The target is a thioredoxin family protein from a Saprospiraceae bacterium.

Target sequence: MKYFLQSLMLFSLLITSCNKDSNADLAANSSLKNINSLSEYNTNIADGVSMLFFHATWCPKCAAQRPAIEGLLGDSSLGEVFFGQVDYEKVTDVVQTAKVQGFPTIVFYKNGTEAARFSGQGHSKEKIKDQLLDLME

Starting binder sequence: SKKLRAEYNEIKELLEQNPGLSDDFTFDLNMMKNMIDDYDEDGGDEDDEEMRLQPLQKLRKQVIKGLQ

Folding the sequences together gives this model.
């Protein structure tokens, strides 16, 4: 009885651990600020340094890129940076205004003006941080 | 993917037959094309295919609603 219950718990944990989270699930649990309108987009990029993560719910490369971005949210050297995310299916007008043509795309702003963008997956946390520190100078 | 492209082509044909409507959907149609191209380049699996079919089906419904 005891060993049977322990075996079931271990088996259930292994099955759960084998599944990767979708970008939709990761986006829903993210501390990145959701941009919900053009007004929010314009307001949040207007002053200082900001970074927007453009993603779509169907995008596995977005799920692959997200950990590098999420890893920056607790970095005290970046405390003045606005970190947001833009869901294509919820705010298509923001995606169109930013001229984003694919996902994932990271766009960096300084005082309302685009300063850089990184397209696709594989951009390291360190590369993204270096870009943000450069803009903060 | 034959499945994603069949859905895409149906939407594209609807918009070509209705040029007054096509300007409203040009950005989204191009984004769906880019999404399908990305899937085909990466060699996605059946679960990825089903996930990407959803925005295509949603766009098709929006276009059909615009025809009414």
């Amino acid at each position: 009885m005891k060993y049977f219950l322990q075996s079931l718990m271990l088996f259930s944990l292994l099955i759960t651990s084998c599944n990767k989270d979708s970008n939709a699930d990761l986006a829903a649990n993210s501390s990145l600020k959701n941009i919900n309108s053009l007004s929010e987009y314009n307001t949040n990029i207007a002053d200082g340094v900001s970074m927007l993560f453009f993603h779509a719910t169907w995008c596995p490369k977005c799920a692959a890129q997200r950990p590098a971005i999420e890893g920056l949210l607790g970095d005290s050297s970046l405390g003045e940076v606005f970190f947001g995310q833009v869901d294509y299916e919820k705010v298509t007008d923001v995606v169109q205004t930013a001229k984003v043509q694919g996902f994932p795309t990271i766009v960096f702003y300084k005082n309302g003006t685009e300063a850089a963008r990184f397209s696709g997956q594989g951009h390291s946390k360190e590369k993204i941080k270096d870009q943000l520190l450069d803009l903060m100078e | 993917s034959k499945k994603l492209r069949a859905e895409y082509n149906e939407i594209k044909e609807l918009l070509e037959q209705n040029p007054g409507l096509s300007d409203d959907f040009t950005f989204d149609l191009n984004m769906m094309k880019n999404m399908i191209d990305d899937y085909d380049e990466d060699g996605g699996d059946e679960d990825d295919e089903e996930m990407r079919l959803q925005p295509l089906q949603k766009l098709r419904k929006q276009v059909i609603k615009g025809l009414q």

All structures and binding outcomes here are computational predictions, and none has been measured.

## Variant 1: M31I

M31I was computed to be favorable. In the binder's second helix, isoleucine lay against target Y88, Q101 and F103, just as methionine had. Being branched and less flexible, it may have filled this largely aromatic patch with less freedom to lose. Nearby, binder D24 reached target Q96, and binder F27 traded target T92 for K99 and Q101. This variant became the template, the running best on which further edits were made.

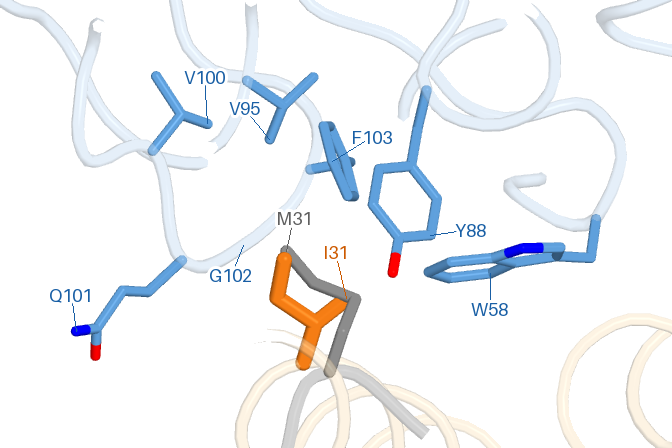
M31I near target Y88, Q101 and F103, with the old side chain in gray, the new one in orange and target residues in blue. Each close-up shows one of several predicted models, with close polar atoms joined by dashes; some don't hold up in repeat predictions, and the text doesn't count them.

## Variant 2: F27V + K58R

Predicted affinity decreased with F27V + K58R. The binder's F27 ring had spanned target V95, Q96, K99 and Q101, whereas valine reached only Q96. In the binder's third helix, R58 formed a salt bridge with target E89, replacing lysine's hydrogen bond to that residue's backbone. The lost ring contacts seemed the likelier cause, though this pair alone could not separate the edits.

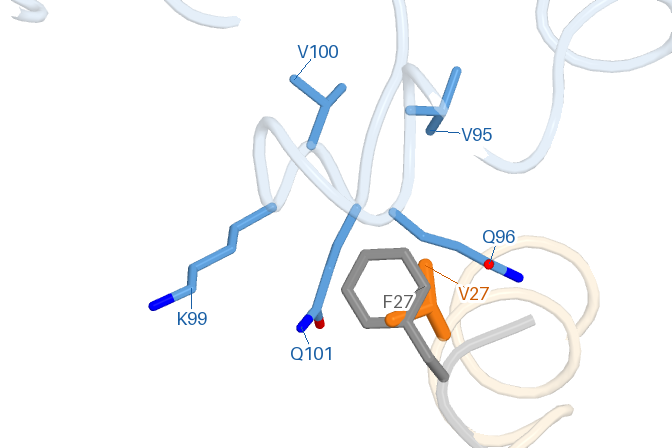
F27V beside target V95, Q96, K99 and Q101.

## Variant 3: D28Q

The predicted effect of D28Q was negative. In the template, binder D28 hydrogen-bonded to target Y88 and Q96. Glutamine kept the bond to Y88 and touched target T92, but lost Q96. A short, charged carboxylate may suit this spot better than a longer, neutral amide.

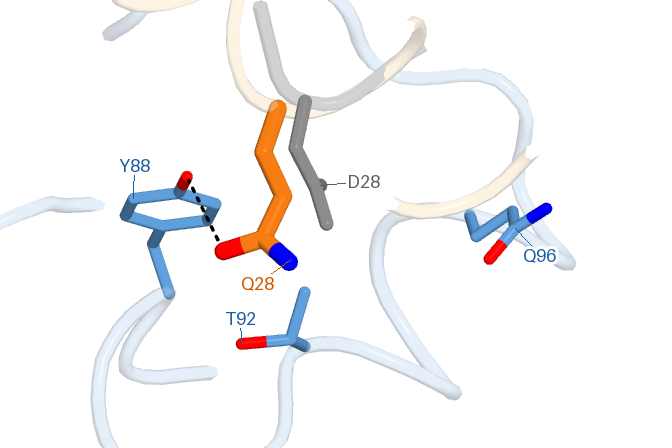
D28Q with target Y88, T92 and Q96.

## Variant 4: F27V

On its own, F27V lowered predicted affinity. Valine again held only target Q96, giving up V95, K99 and Q101. As in variant 2, binder D24 lost touch with target Q96 while binder I31 gained target W58. The valine was therefore enough to cause a loss without K58R, probably because it was too short to reach the target loop.

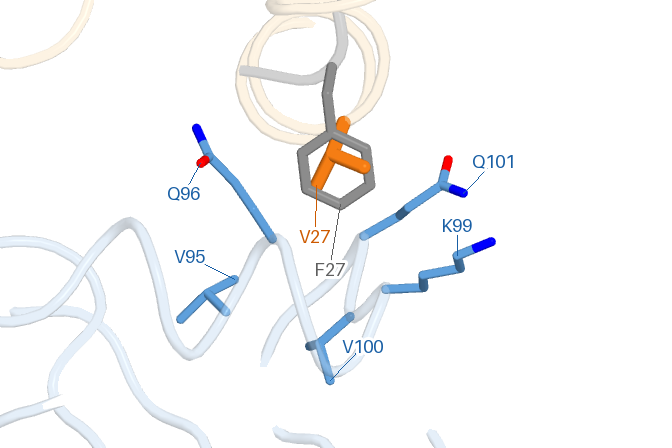
F27V near target V95, Q96, K99 and Q101.

## Variant 5: M35V + R52Q

M35V + R52Q was computed to be unfavorable. Both binder positions rested against target W58 before and after, but glutamine lacked the hydrogen bond that R52 had made to the tryptophan's backbone. New contacts, from binder M32 to target W58 and from binder K58 to target E89, did not make up the difference. Either shorter side chain could have covered the indole ring less well.

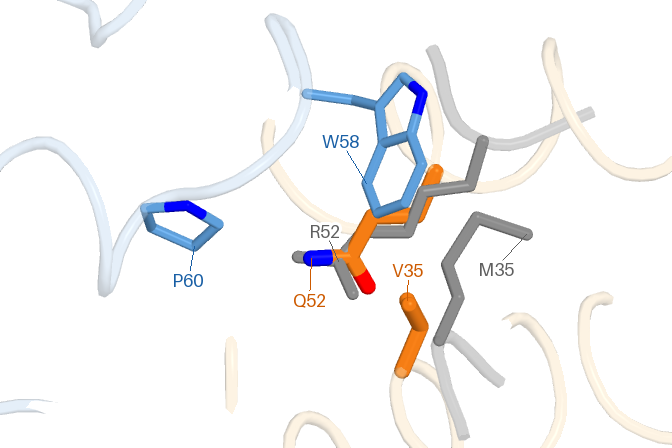
M35V + R52Q around target W58 and P60.

## Variant 6: M51Y

With M51Y, predicted affinity went down. Methionine, in the binder's third helix, had leaned on target W58. Tyrosine kept that contact and added target T57, while binder I31 also reached W58. The contacts did not explain the loss, and a longer list of neighbors was no guarantee of a better fit.

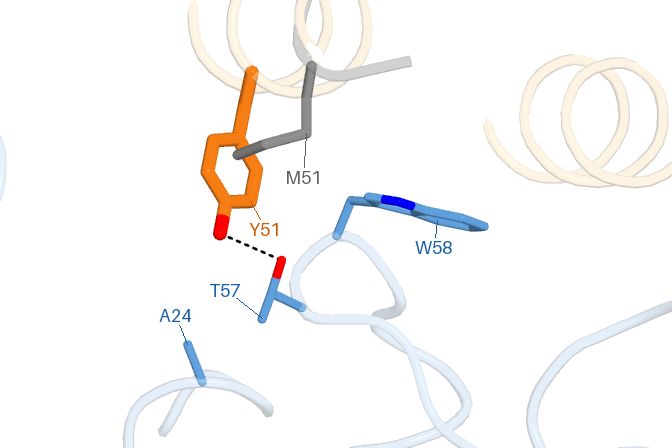
M51Y next to target T57 and W58.

## Variant 7: I31N + N34H

I31N + N34H had a strongly negative predicted effect. The binder could no longer be placed reliably, so the new contacts were unknown. In the template, I31 had nestled against target Y88, Q101 and F103, and binder N34 had hydrogen-bonded to the backbone of Q101. A polar amide may be a poor match for the aromatic patch, and histidine may not reproduce asparagine's bond geometry, but neither edit was isolated.

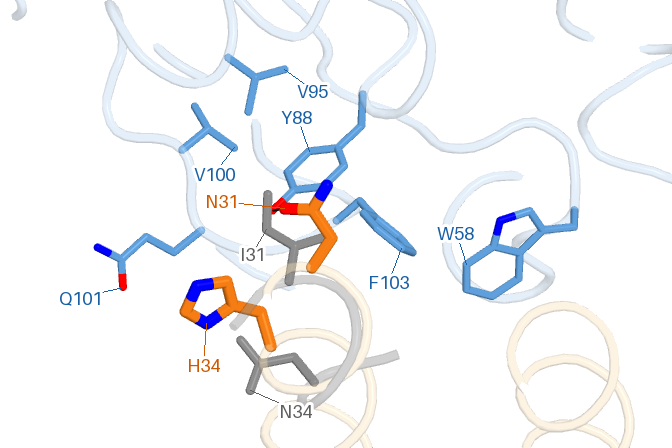
I31N + N34H near target Y88, Q101 and F103.

## Variant 8: N34Q + R52V

Predicted affinity fell sharply with N34Q + R52V, and the modelled binding position was uncertain. Both original binder residues had bonded to the target's backbone, N34 at Q101 and R52 at W58, with the arginine also lying against that tryptophan. Glutamine pushes the amide one carbon farther out, and valine has neither arginine's reach nor its hydrogen-bond donors. Either change could have undermined the interface.

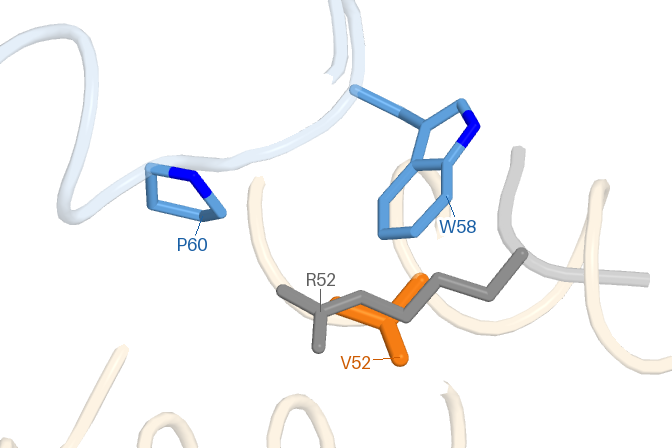
R52V with target W58 and P60.

## Variant 9: D28T

D28T was computed to be highly unfavorable. Binder D28 had hydrogen-bonded to target Y88 and Q96, but threonine hardly grazed either. Glutamine at this position had kept the Y88 bond and cost less. Together, these results suggested that the position needs a polar group able to reach the tyrosine, with aspartate the best of those tried.

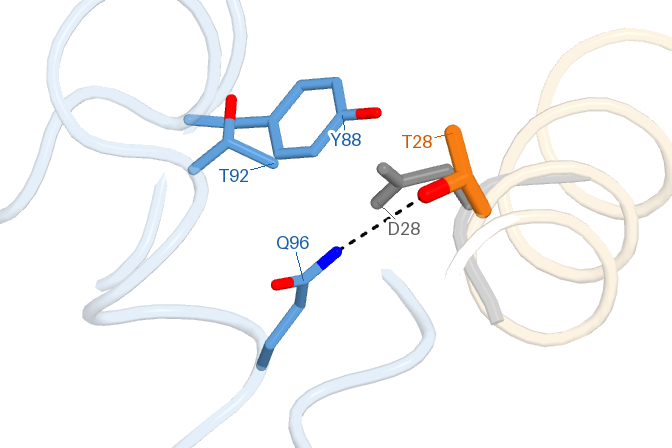
D28T beside target Y88, T92 and Q96.

## Variant 10: I31H + P55Y

The predicted effect of I31H + P55Y was large and negative, and no trustworthy arrangement of the complex emerged. Histidine put a polar ring where binder I31 had met target Y88, Q101 and F103. Tyrosine added bulk where the binder's compact P55 had touched target W58. Both polar replacements of I31 had now fared badly, consistent with a hydrophobic site, although each came with a second edit.

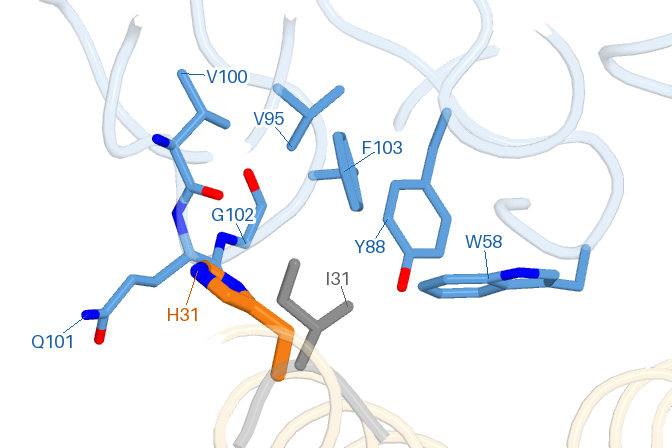
I31H, laid onto the template's pose, among target W58, Y88, Q101 and F103.

## Variant 11: D42W

D42W decreased predicted affinity. Binder D42, in the second helix, had formed a salt bridge with target K61. Tryptophan still lay against the lysine but could not offer it a negative charge. Pairing charges appeared to be worth more here than adding aromatic surface.

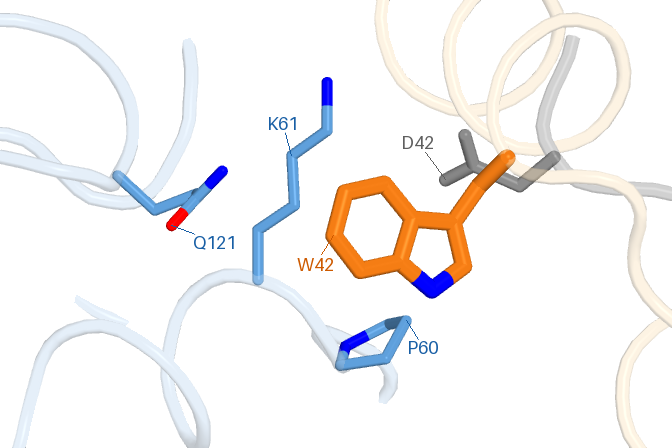
D42W near target P60, K61 and Q121.

## Variant 12: M35F

M35F brought a steep drop in predicted affinity and left the binder without a dependable placement. Binder M35 had rested on target W58. Phenylalanine is hydrophobic too, but its wide, rigid ring may not fit where a slender methionine can bend around the indole. Since this was a single edit, the loss could be traced to position 35.

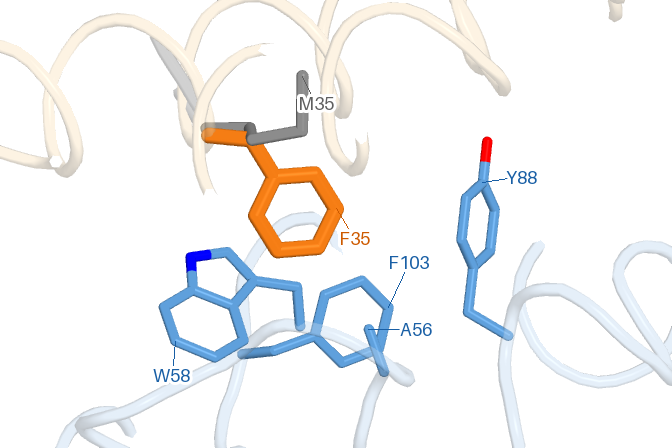
M35F with target W58, Y88 and F103.

## Variant 13: F27Y + R52Y

Predicted affinity increased with F27Y + R52Y. Binder Y27 stayed against target Q96 and gave up phenylalanine's contacts with V95, K99 and Q101, but it hydrogen-bonded to the backbone of V100, as its added hydroxyl allows. Binder Y52 lost arginine's bond to the backbone of target W58 and instead lay across both W58 and P60, ring surfaces well suited to an aromatic partner.

The surroundings adjusted as well. Binder D24 now hydrogen-bonded to target Q96 in place of binder D28, binder M32 moved from target Y88 to W58, and binder M35 reached target G102. Either tyrosine, or both, could have produced the gain, and the pair was carried forward in the new template.

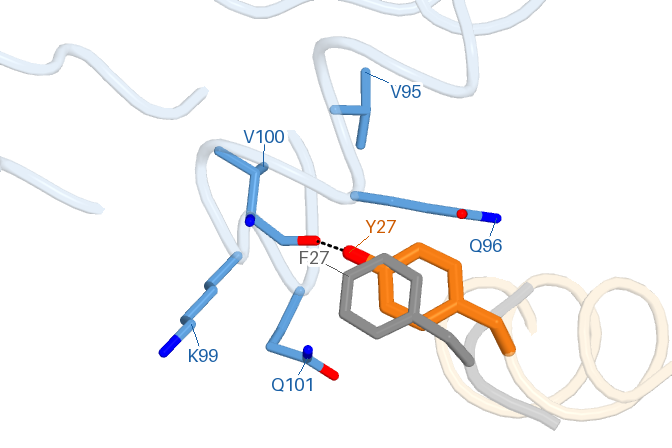
F27Y beside target V95, Q96, K99, V100 and Q101.

## Variant 14: Y27L

Y27L was computed to be strongly unfavorable. Leucine kept the contact with target Q96 but could not make tyrosine's bond to the V100 backbone. Binder D24 also lost its bond to Q96, and binder M35 came away from target G102 and F103. As with valine earlier, an aliphatic side chain did worse than the ring it replaced, suggesting that an aromatic residue here helps seat the whole helix.

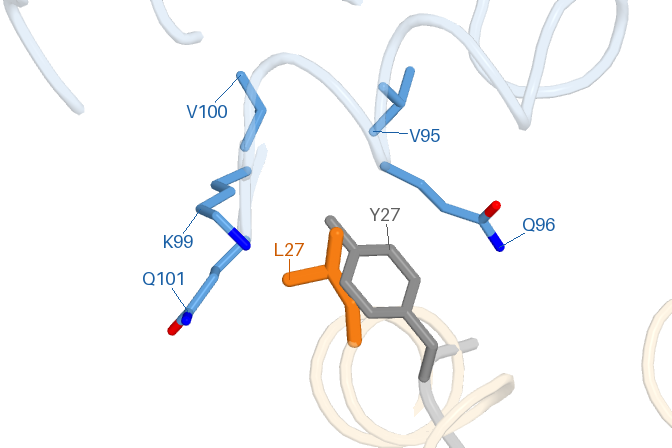
Y27L near target Q96, V100 and Q101.

## Variant 15: D48Y + M51L

For D48Y + M51L, the predicted effect was negative. Both positions, in the binder's third helix, touched target P60 before and after the edits. The clear difference was the loss of the salt bridge between binder D48 and target K20. That was a plausible cause, though leucine's different shape may also have contributed.

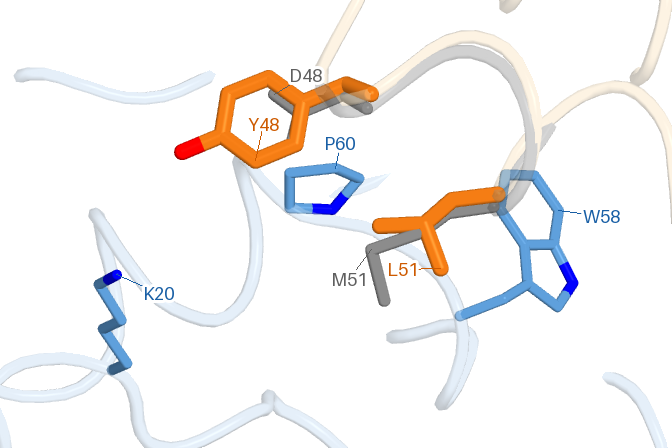
D48Y + M51L with target K20, W58 and P60.

## Variant 16: I31M

Restoring the starting residue with I31M greatly decreased predicted affinity. Methionine touched the same target residues as isoleucine, Y88, Q101 and F103, while binder D24 lost its hydrogen bond to target Q96. Isoleucine had now outperformed methionine in two backgrounds. With the same neighbors in both cases, the advantage probably lay in its shape and rigidity.

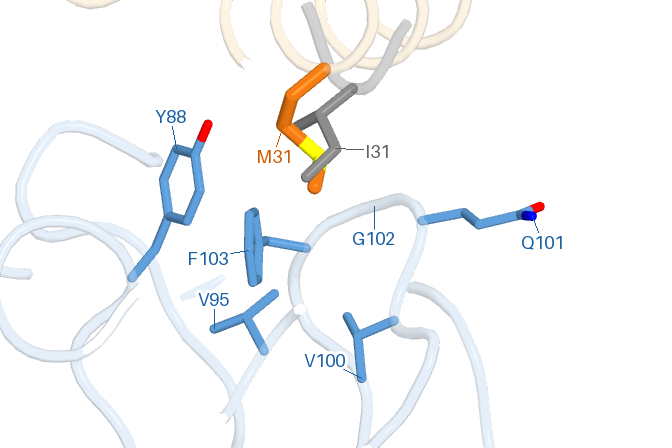
I31M among target Y88, Q101 and F103.

## What the predictions favor

The best design was variant 13, which carried F27Y + M31I + R52Y relative to the start. Its predicted affinity was much higher than the starting binder's, and its interface was modelled with confidence.

Final binder sequence: SKKLRAEYNEIKELLEQNPGLSDDFTYDLNIMKNMIDDYDEDGGDEDDEEMYLQPLQKLRKQVIKGLQ

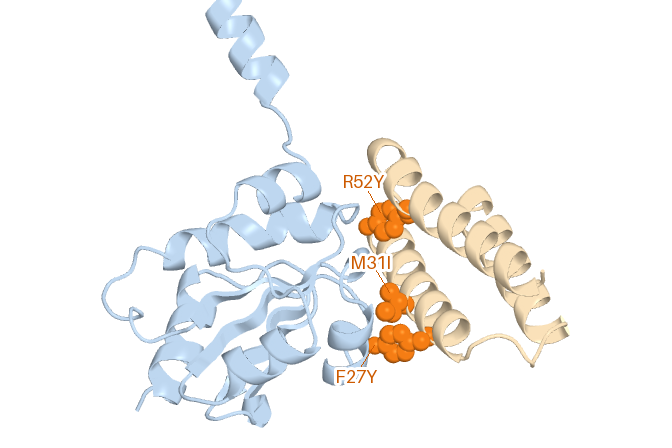
The final complex, with the target in pale blue, the binder in pale orange and the side chains that differ from the start as orange spheres.

The predictions favored a hydrophobic center on the binder's second helix, with isoleucine at 31 against target Y88, Q101 and F103, and a flexible methionine at 35 against target W58, C59, G102 and F103. Tyrosines flanked this center in the best design, one at binder position 27 bonding to the target's V100 backbone and one at 52 covering target W58 and P60, though they were only introduced together. Binder M32, M51 and P55 completed the cover over those two target rings.

Around the center, the predictions favored short polar side chains matched to specific partners. Binder D28 bonded to target Y88, and binder D42 and D48 paired with target K61 and K20. Binder N34 held the backbone of target Q101, although it and D48 were only changed alongside other edits. Binder D24, N30 and D38 added polar contacts with target Q96, Q101 and K61 but were never varied, and binder K58 paired with target E89.

The changes to avoid, by these predictions, were aliphatic residues at binder position 27, methionine at 31, phenylalanine at 35, tyrosine at 51, and replacements for the aspartates at 28 and 42. Polar residues at 31 also looked risky, on the weaker evidence of paired edits.